Mutating a minibinder against a bacterial EndoU domain-containing protein

The binder covered a mixed surface on its target, a bacterial EndoU domain-containing protein: hydrophobic strand residues, a helix bearing polar and acidic groups, and an acidic stretch near the N-terminus. All structures and binding outcomes here were computed, and none was measured.

Target sequence: MGRQRTQGSKSSTRSGDELVDLASSPRRRHIFDGEVRSNGSYGGGHRPGTGFPNKSEFPADCSDDRIMHEISDIATDPSLAWRAGNRPGDIFVSGTRDGIDTEVLIRNNQVCTGYPTNVVRNAP

Starting binder, 69 residues: QSSILKAAFILLAQFLLKTKSLAYFLEKYKVFKELFEKVKKDASPEEIKFFEELKKLVEKQKEKLLKSQ

Predicted starting complex, target first:
Amino acid sequence: MGRQRTQGSKSSTRSGDELVDLASSPRRRHIFDGEVRSNGSYGGGHRPGTGFPNKSEFPADCSDDRIMHEISDIATDPSLAWRAGNRPGDIFVSGTRDGIDTEVLIRNNQVCTGYPTNVVRNAP
Amino acid sequence: QSSILKAAFILLAQFLLKTKSLAYFLEKYKVFKELFEKVKKDASPEEIKFFEELKKLVEKQKEKLLKSQ
């Protein structure tokens, strides 16, 4: 059901008011800037240009708001398969927008994280 | 499986309540109506009341967007 969608250009001709971000502020920060977990591992951190080890990065030419809209649109796309995750209640959904394959984790009925899956991860 | 449908319904409601684009709204609204009927089949009375409240808010948003064209 992808018809009527913006073609996936940066939407540079449209108001940012039409873009949707379903993530909370902490989840948005996790996705872009990442966090060090209590066990010392690093989660999130998919902002382009950061170079974080072992992380995939979103394309440099996508704004943060557009990335969050694509994550939110994938999380609510009726044509995509929702798959059970590793924890009880976790749901993964994967979709493609503008040639970017993105996987979204839904936890507690909220967007938990999202990251690109069709890019080479940064070196260790 | 029914928890997946309930999560899909809740997230879809949130999208519909946040978008200011009538085009994005109408695209997802069709699926929202279909999911509403599905999630009710396996929902507790408390859950049904919550889903009905979400649906009322989404219908109010639909009216608002249609008026603002």

The binder's first helix laid I4 and A8 against target W82, L11 against target I106 and N109, and F15 across target V20, L22 and the helix. From the second helix, K28 formed a salt bridge with target D73 and hydrogen bonds to target D73 and T76. Each candidate was made from the best design so far, called the working design. Residues belong to the binder unless marked as the target's.

Q14N+K28S was set against the starting design, and its predicted binding was far inferior. Q14 had only grazed target L22 and N109, whereas K28 was closely engaged. Serine is too short and neutral to replace that salt bridge, which may explain why the candidate could not be placed reliably.

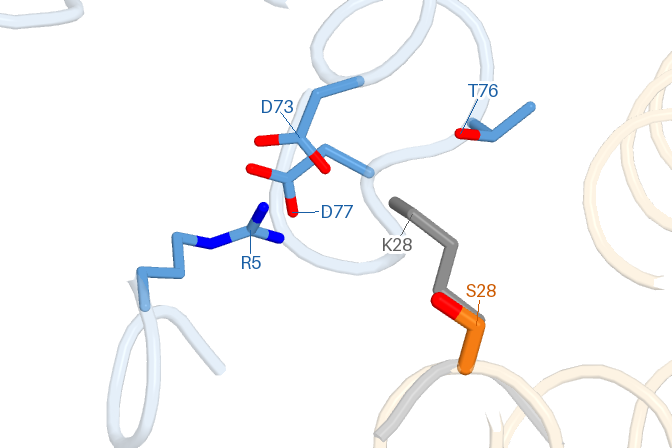
K28S overlaid on the earlier pose near target D73 and T76, with the old side chain gray, the new one orange and target residues blue. Throughout, dashed lines are the polar contacts of just the one model drawn; the discussion ignores those that don't recur across predictions.

A8F+K28Y was evaluated next and was predicted to bind much more weakly. It enlarged the side chain facing target W82 and removed the charge facing target D73. No dependable pose emerged to show which change mattered.

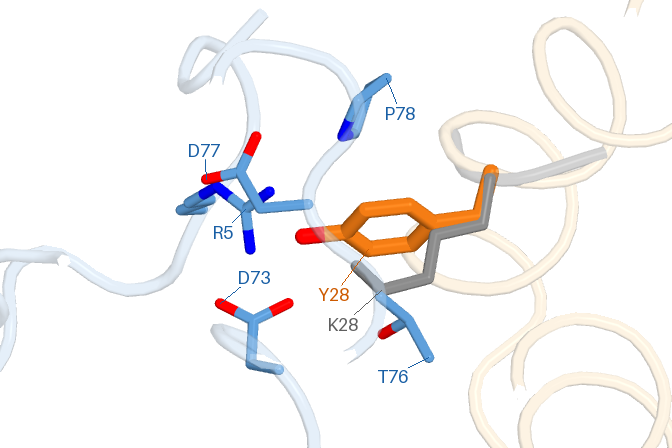
K28Y overlaid on the earlier pose beside target D73, T76 and P78.

I4A+K28M was classed as sharply lowering predicted affinity, and its placement was uncertain. Alanine offers less surface than I4 had presented to target W82 and I91, while methionine keeps roughly lysine's length without its charged amine. Either loss could have contributed.

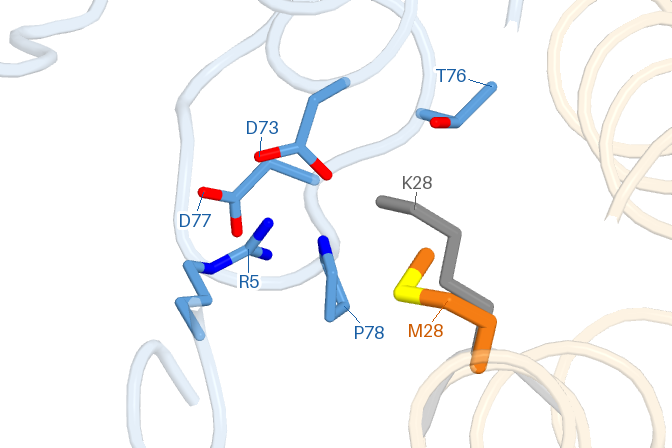
K28M overlaid on the earlier pose near target D73, T76 and D77.

Compared with the working design, Q14W+K20E was far inferior in modelled binding. W14 rested on target Q110 and K18 reached target L22, but L11 lost target N109. K20 had brushed target D17, and E20 now brushed target E18, so repulsion between acidic groups may have played a part.

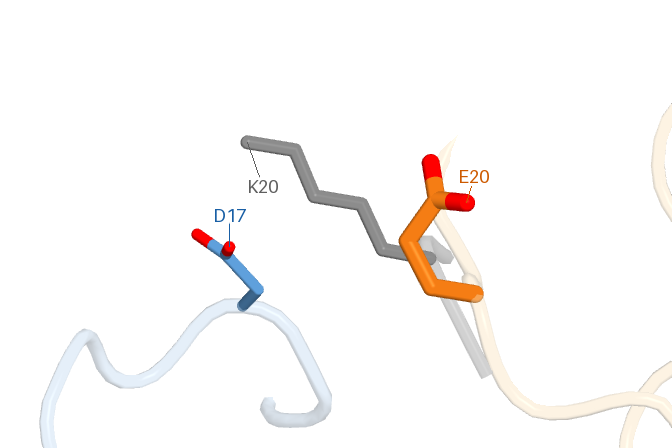
K20E beside target D17.

On evaluation, I4L+V31I was expected to bind more weakly. L4 still met target W82 and I91, and I31 still met target P78, although K28 stopped packing against target T76. So small a change in contacts did not clearly explain the decline.

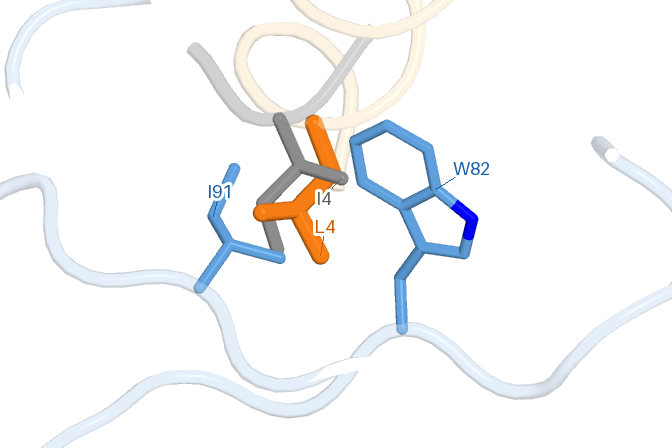
I4L with target W82 and I91.

K20M+S21Y was computed to be affinity-lowering. M20 made no lasting contact, and Y21 only skimmed target E18, against which serine had nestled. Bulky side chains may have fitted poorly in this loop between the binder's helices.

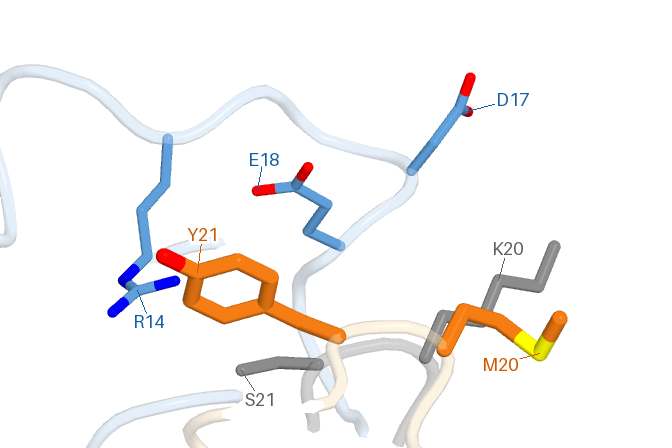
K20M+S21Y near target R14, D17 and E18.

Set against the working design, K20T+E27K showed inferior predicted binding. T20 improved on lysine's glancing contact, hydrogen-bonding to the backbone of target G16 and E18, while position 27 had no steady partner before or after. The contacts did not account for the outcome.

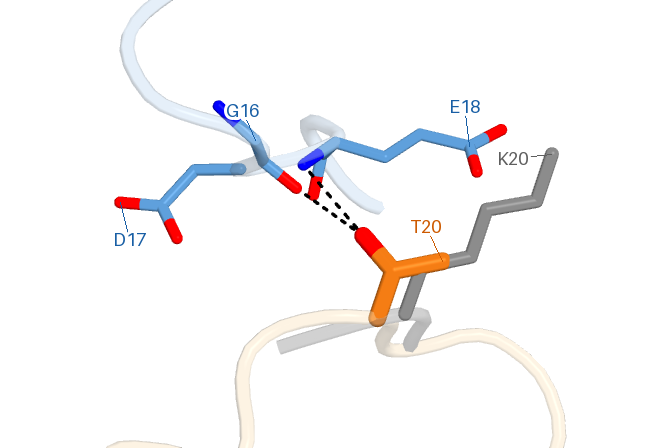
K20T with target G16, D17 and E18.

A8F+F15Y was predicted to bind more strongly, and it became the working design. Where A8 had touched only target W82, F8 also reached target T76, D77 and P78. Y15 kept the old ring's packing partners except target D73. The broader nonpolar contact at position 8 plausibly helped, though neither mutation was tested alone. The result also suggested that K28Y had been the liability in A8F+K28Y.

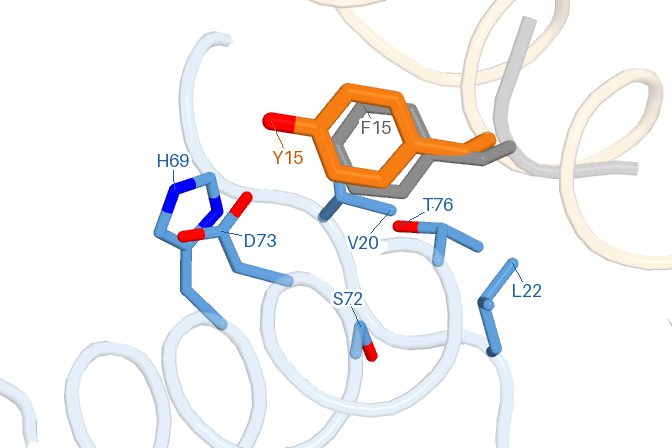
F15Y among target V20, L22, H69, S72, D73 and T76.

L11Y+K28F lowered the predicted affinity. The binder took a different pose, with Y11 against target W82 and I91, away from L11's other partners, target I106, N109 and Q110. F28 held no steady contact, consistent with a ring that cannot reproduce lysine's polar bonds.

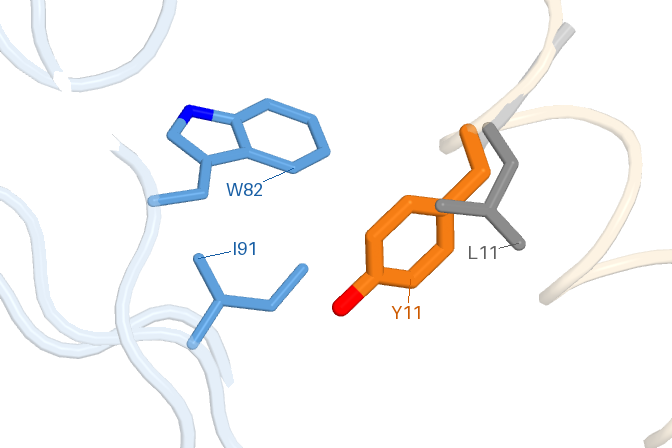
L11Y near target W82 and I91, with the earlier binder overlaid on the new pose.

Beside the working design, L11F+T19L was far inferior in computed binding and had no trustworthy pose. L11 had been seated among target W82, I106, N109 and Q110, where a rigid ring may not have fitted. T19 had only grazed target E18 and V20, but its replacement could also have mattered.

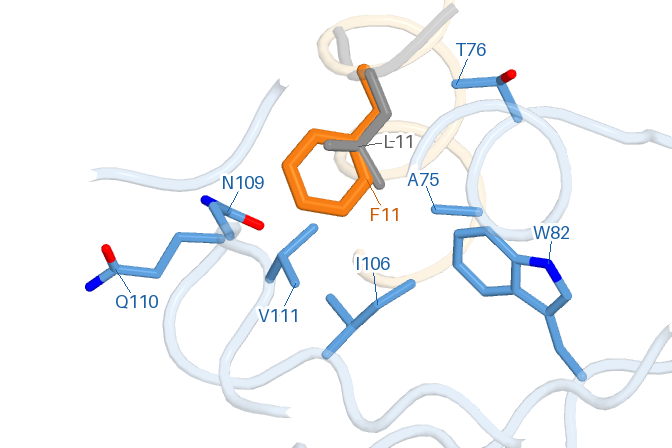
L11F with target W82, I106, N109 and Q110.

When evaluated, I4M+L12H was expected to bind about as strongly as the working design, and it was not kept. M4 added target A84 to isoleucine's partners, and H12 hydrogen-bonded to the backbone of target T76, which leucine had scarcely touched. Y15 gained hydrogen bonds to target R14 and D73. However, Y15 and Y24 both lost target H69, and K28 lost its bond to the target D73 backbone, so gains and losses may have cancelled.

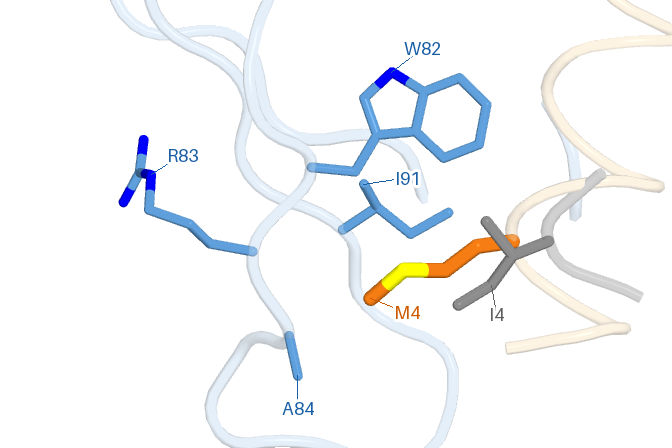
I4M with target W82, A84 and I91.

K28R+V31E was modelled as affinity-lowering. R28 kept the salt bridge and backbone bonds, but lost the hydrogen bond to the target T76 side chain and came near the like-charged target R97. E31 put an acidic residue against nonpolar target P78, where valine had been. Either mismatch could have been responsible.

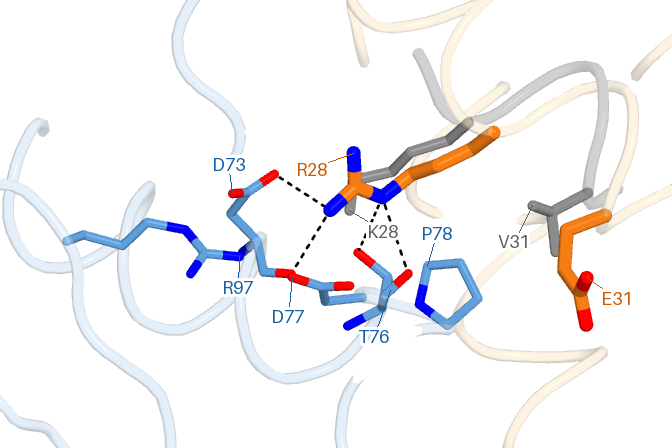
K28R+V31E near target D73, T76, P78 and R97.

F8M+L11K was compared with the working design, and its predicted binding was far inferior, with no reliable placement. It removed the ring lying across target T76 to P78 and put a charge where leucine had met target W82 and I106. Burying lysine there would probably be costly.

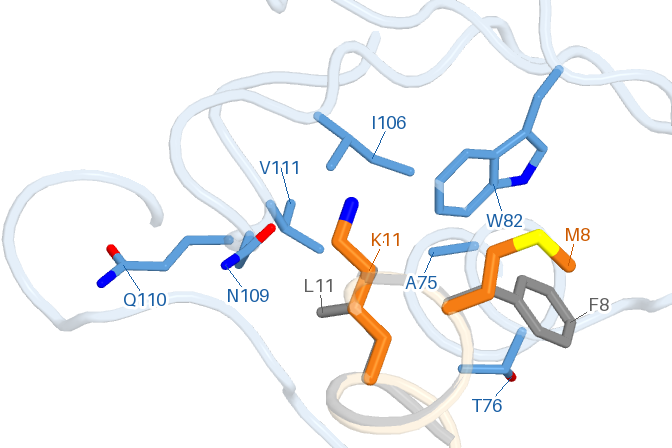
F8M+L11K overlaid on the earlier pose near target T76, W82 and I106.

Q1S+A23E was evaluated as a stronger predicted binder and was carried forward. Neither position had a steady target contact before or after, so contacts did not explain the gain. An effect on helix stability or overall charge was possible.

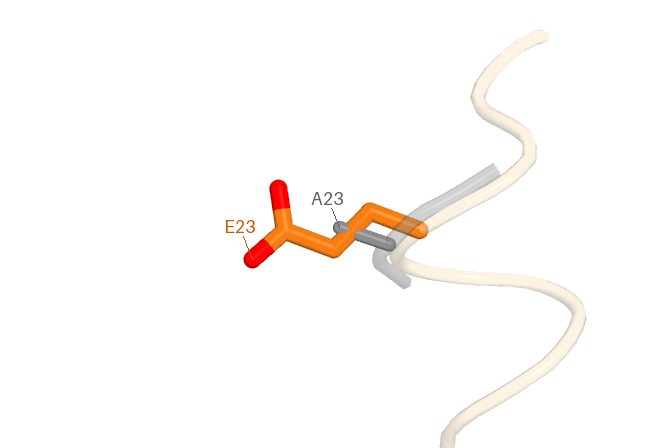
A23E, with no target residue near enough to be drawn.

L12T+Y24E reduced the expected affinity. T12 met target T76 more loosely than leucine had, and E24 traded ring packing against target H69 for a hydrogen bond. Despite some gains elsewhere, Y15 also lost target H69, and S21 lost target E18. The histidine may have been better served by aromatic neighbours.

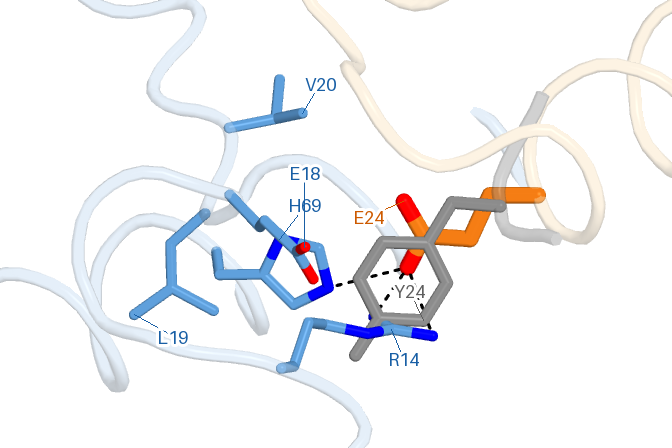
Y24E with target R14, E18 and H69.

Against the working design, L11R+L12M was far inferior in predicted binding. The pose changed: R11 left leucine's site to form a salt bridge with target D73, and position 12 moved from target T76 to target P78. Like the lysine candidate, this suggested that the original site accepted charge poorly.

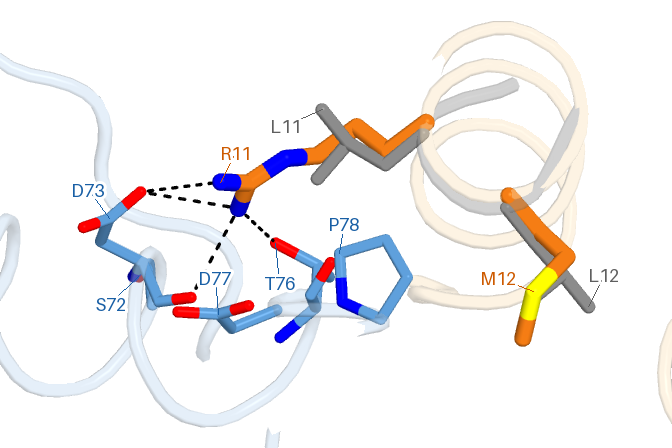
L11R+L12M near target D73, T76 and P78, with the earlier binder overlaid on the new pose.

I4Q+F8L was computed to bind about as strongly as the working design and was not adopted. Q4 still leaned on target W82, and L8 retained target T76, P78 and W82 while losing target D77. Leucine apparently supplied enough bulk without being aromatic.

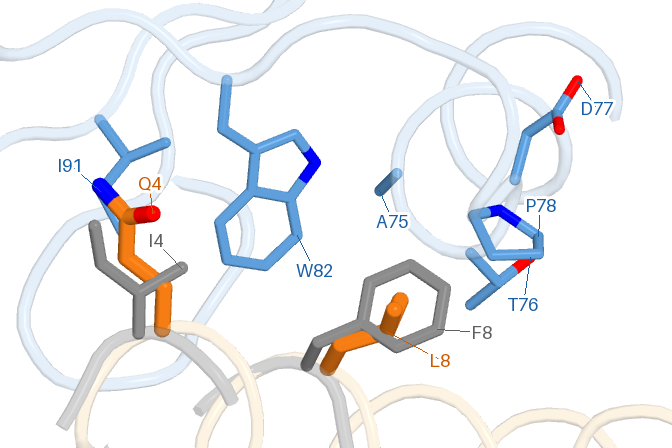
I4Q+F8L with target T76, P78, W82 and I91.

L12T+K20S was predicted to be affinity-enhancing and became the working design. S20 replaced a glancing contact with a hydrogen bond to the target D17 backbone, and T12 stayed against target T76. A7, F8 and L11 left target W82, while A7 gained target N109 and F8 gained target A75 and V93. The new bond or the repacking may have helped, although T20's earlier backbone bonds had not been enough to improve its candidate.

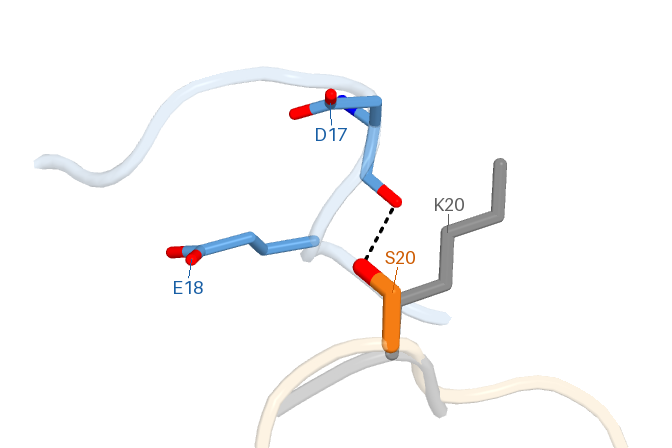
K20S beside target D17 and E18.

F8Y+K18L was set against this design, and its modelled binding was inferior. Y8 hydrogen-bonded to the target D77 backbone and regained target W82, but gave up target A75 and V93. L18 touched target V20 but could not keep lysine's bond to the target D21 backbone. L11, T12 and Y15 also lost packing, suggesting a looser fit along the helix.

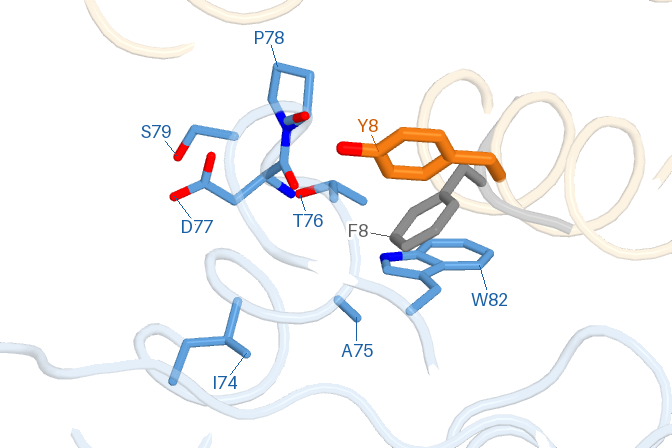
F8Y with target A75, T76, D77, P78 and W82.

The best design overall carried Q1S+A8F+L12T+F15Y+K20S+A23E and was predicted to bind far better than the start. In its confidently modelled interface, E23 formed a salt bridge with target R14, a contact not seen when that mutation first appeared.

Final sequence: SSSILKAFFILTAQYLLKTSSLEYFLEKYKVFKELFEKVKKDASPEEIKFFEELKKLVEKQKEKLLKSQ

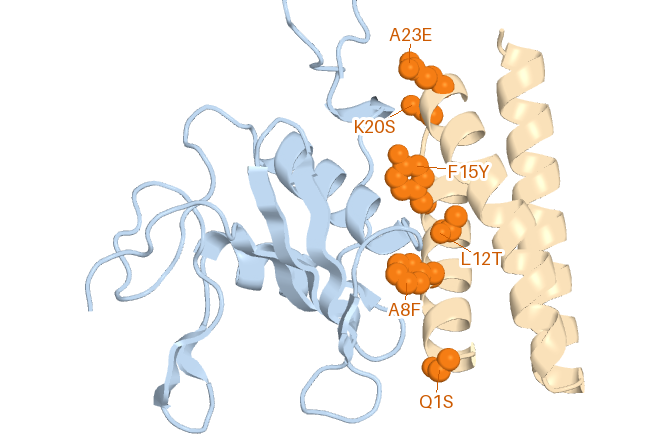
The final complex, with the target pale blue, the binder pale orange and side chains that differ from the start as orange spheres.

The predictions favored a largely hydrophobic first helix beside a polar anchor, although paired mutations left each position's role an inference. L11 lay against target L22, I106, N109 and Q110, and K28 bonded to target D73 and T76. Every candidate that replaced either fared worse. Position 8 suited phenylalanine or leucine near target T76 and P78, rings at 15 and 24 covered target H69, and V31 and L35 met target P78. At the edge, the favored design had K18 and a small polar S20 bonding to target backbone, with S21 and E23 facing target R14. Positions 4 and 12 tolerated some variety. The predictions argued against rings or positive charges at 11, anything tried in place of lysine at 28, bulky nonpolar residues in the loop, and acidic residues at 20, 24 or 31.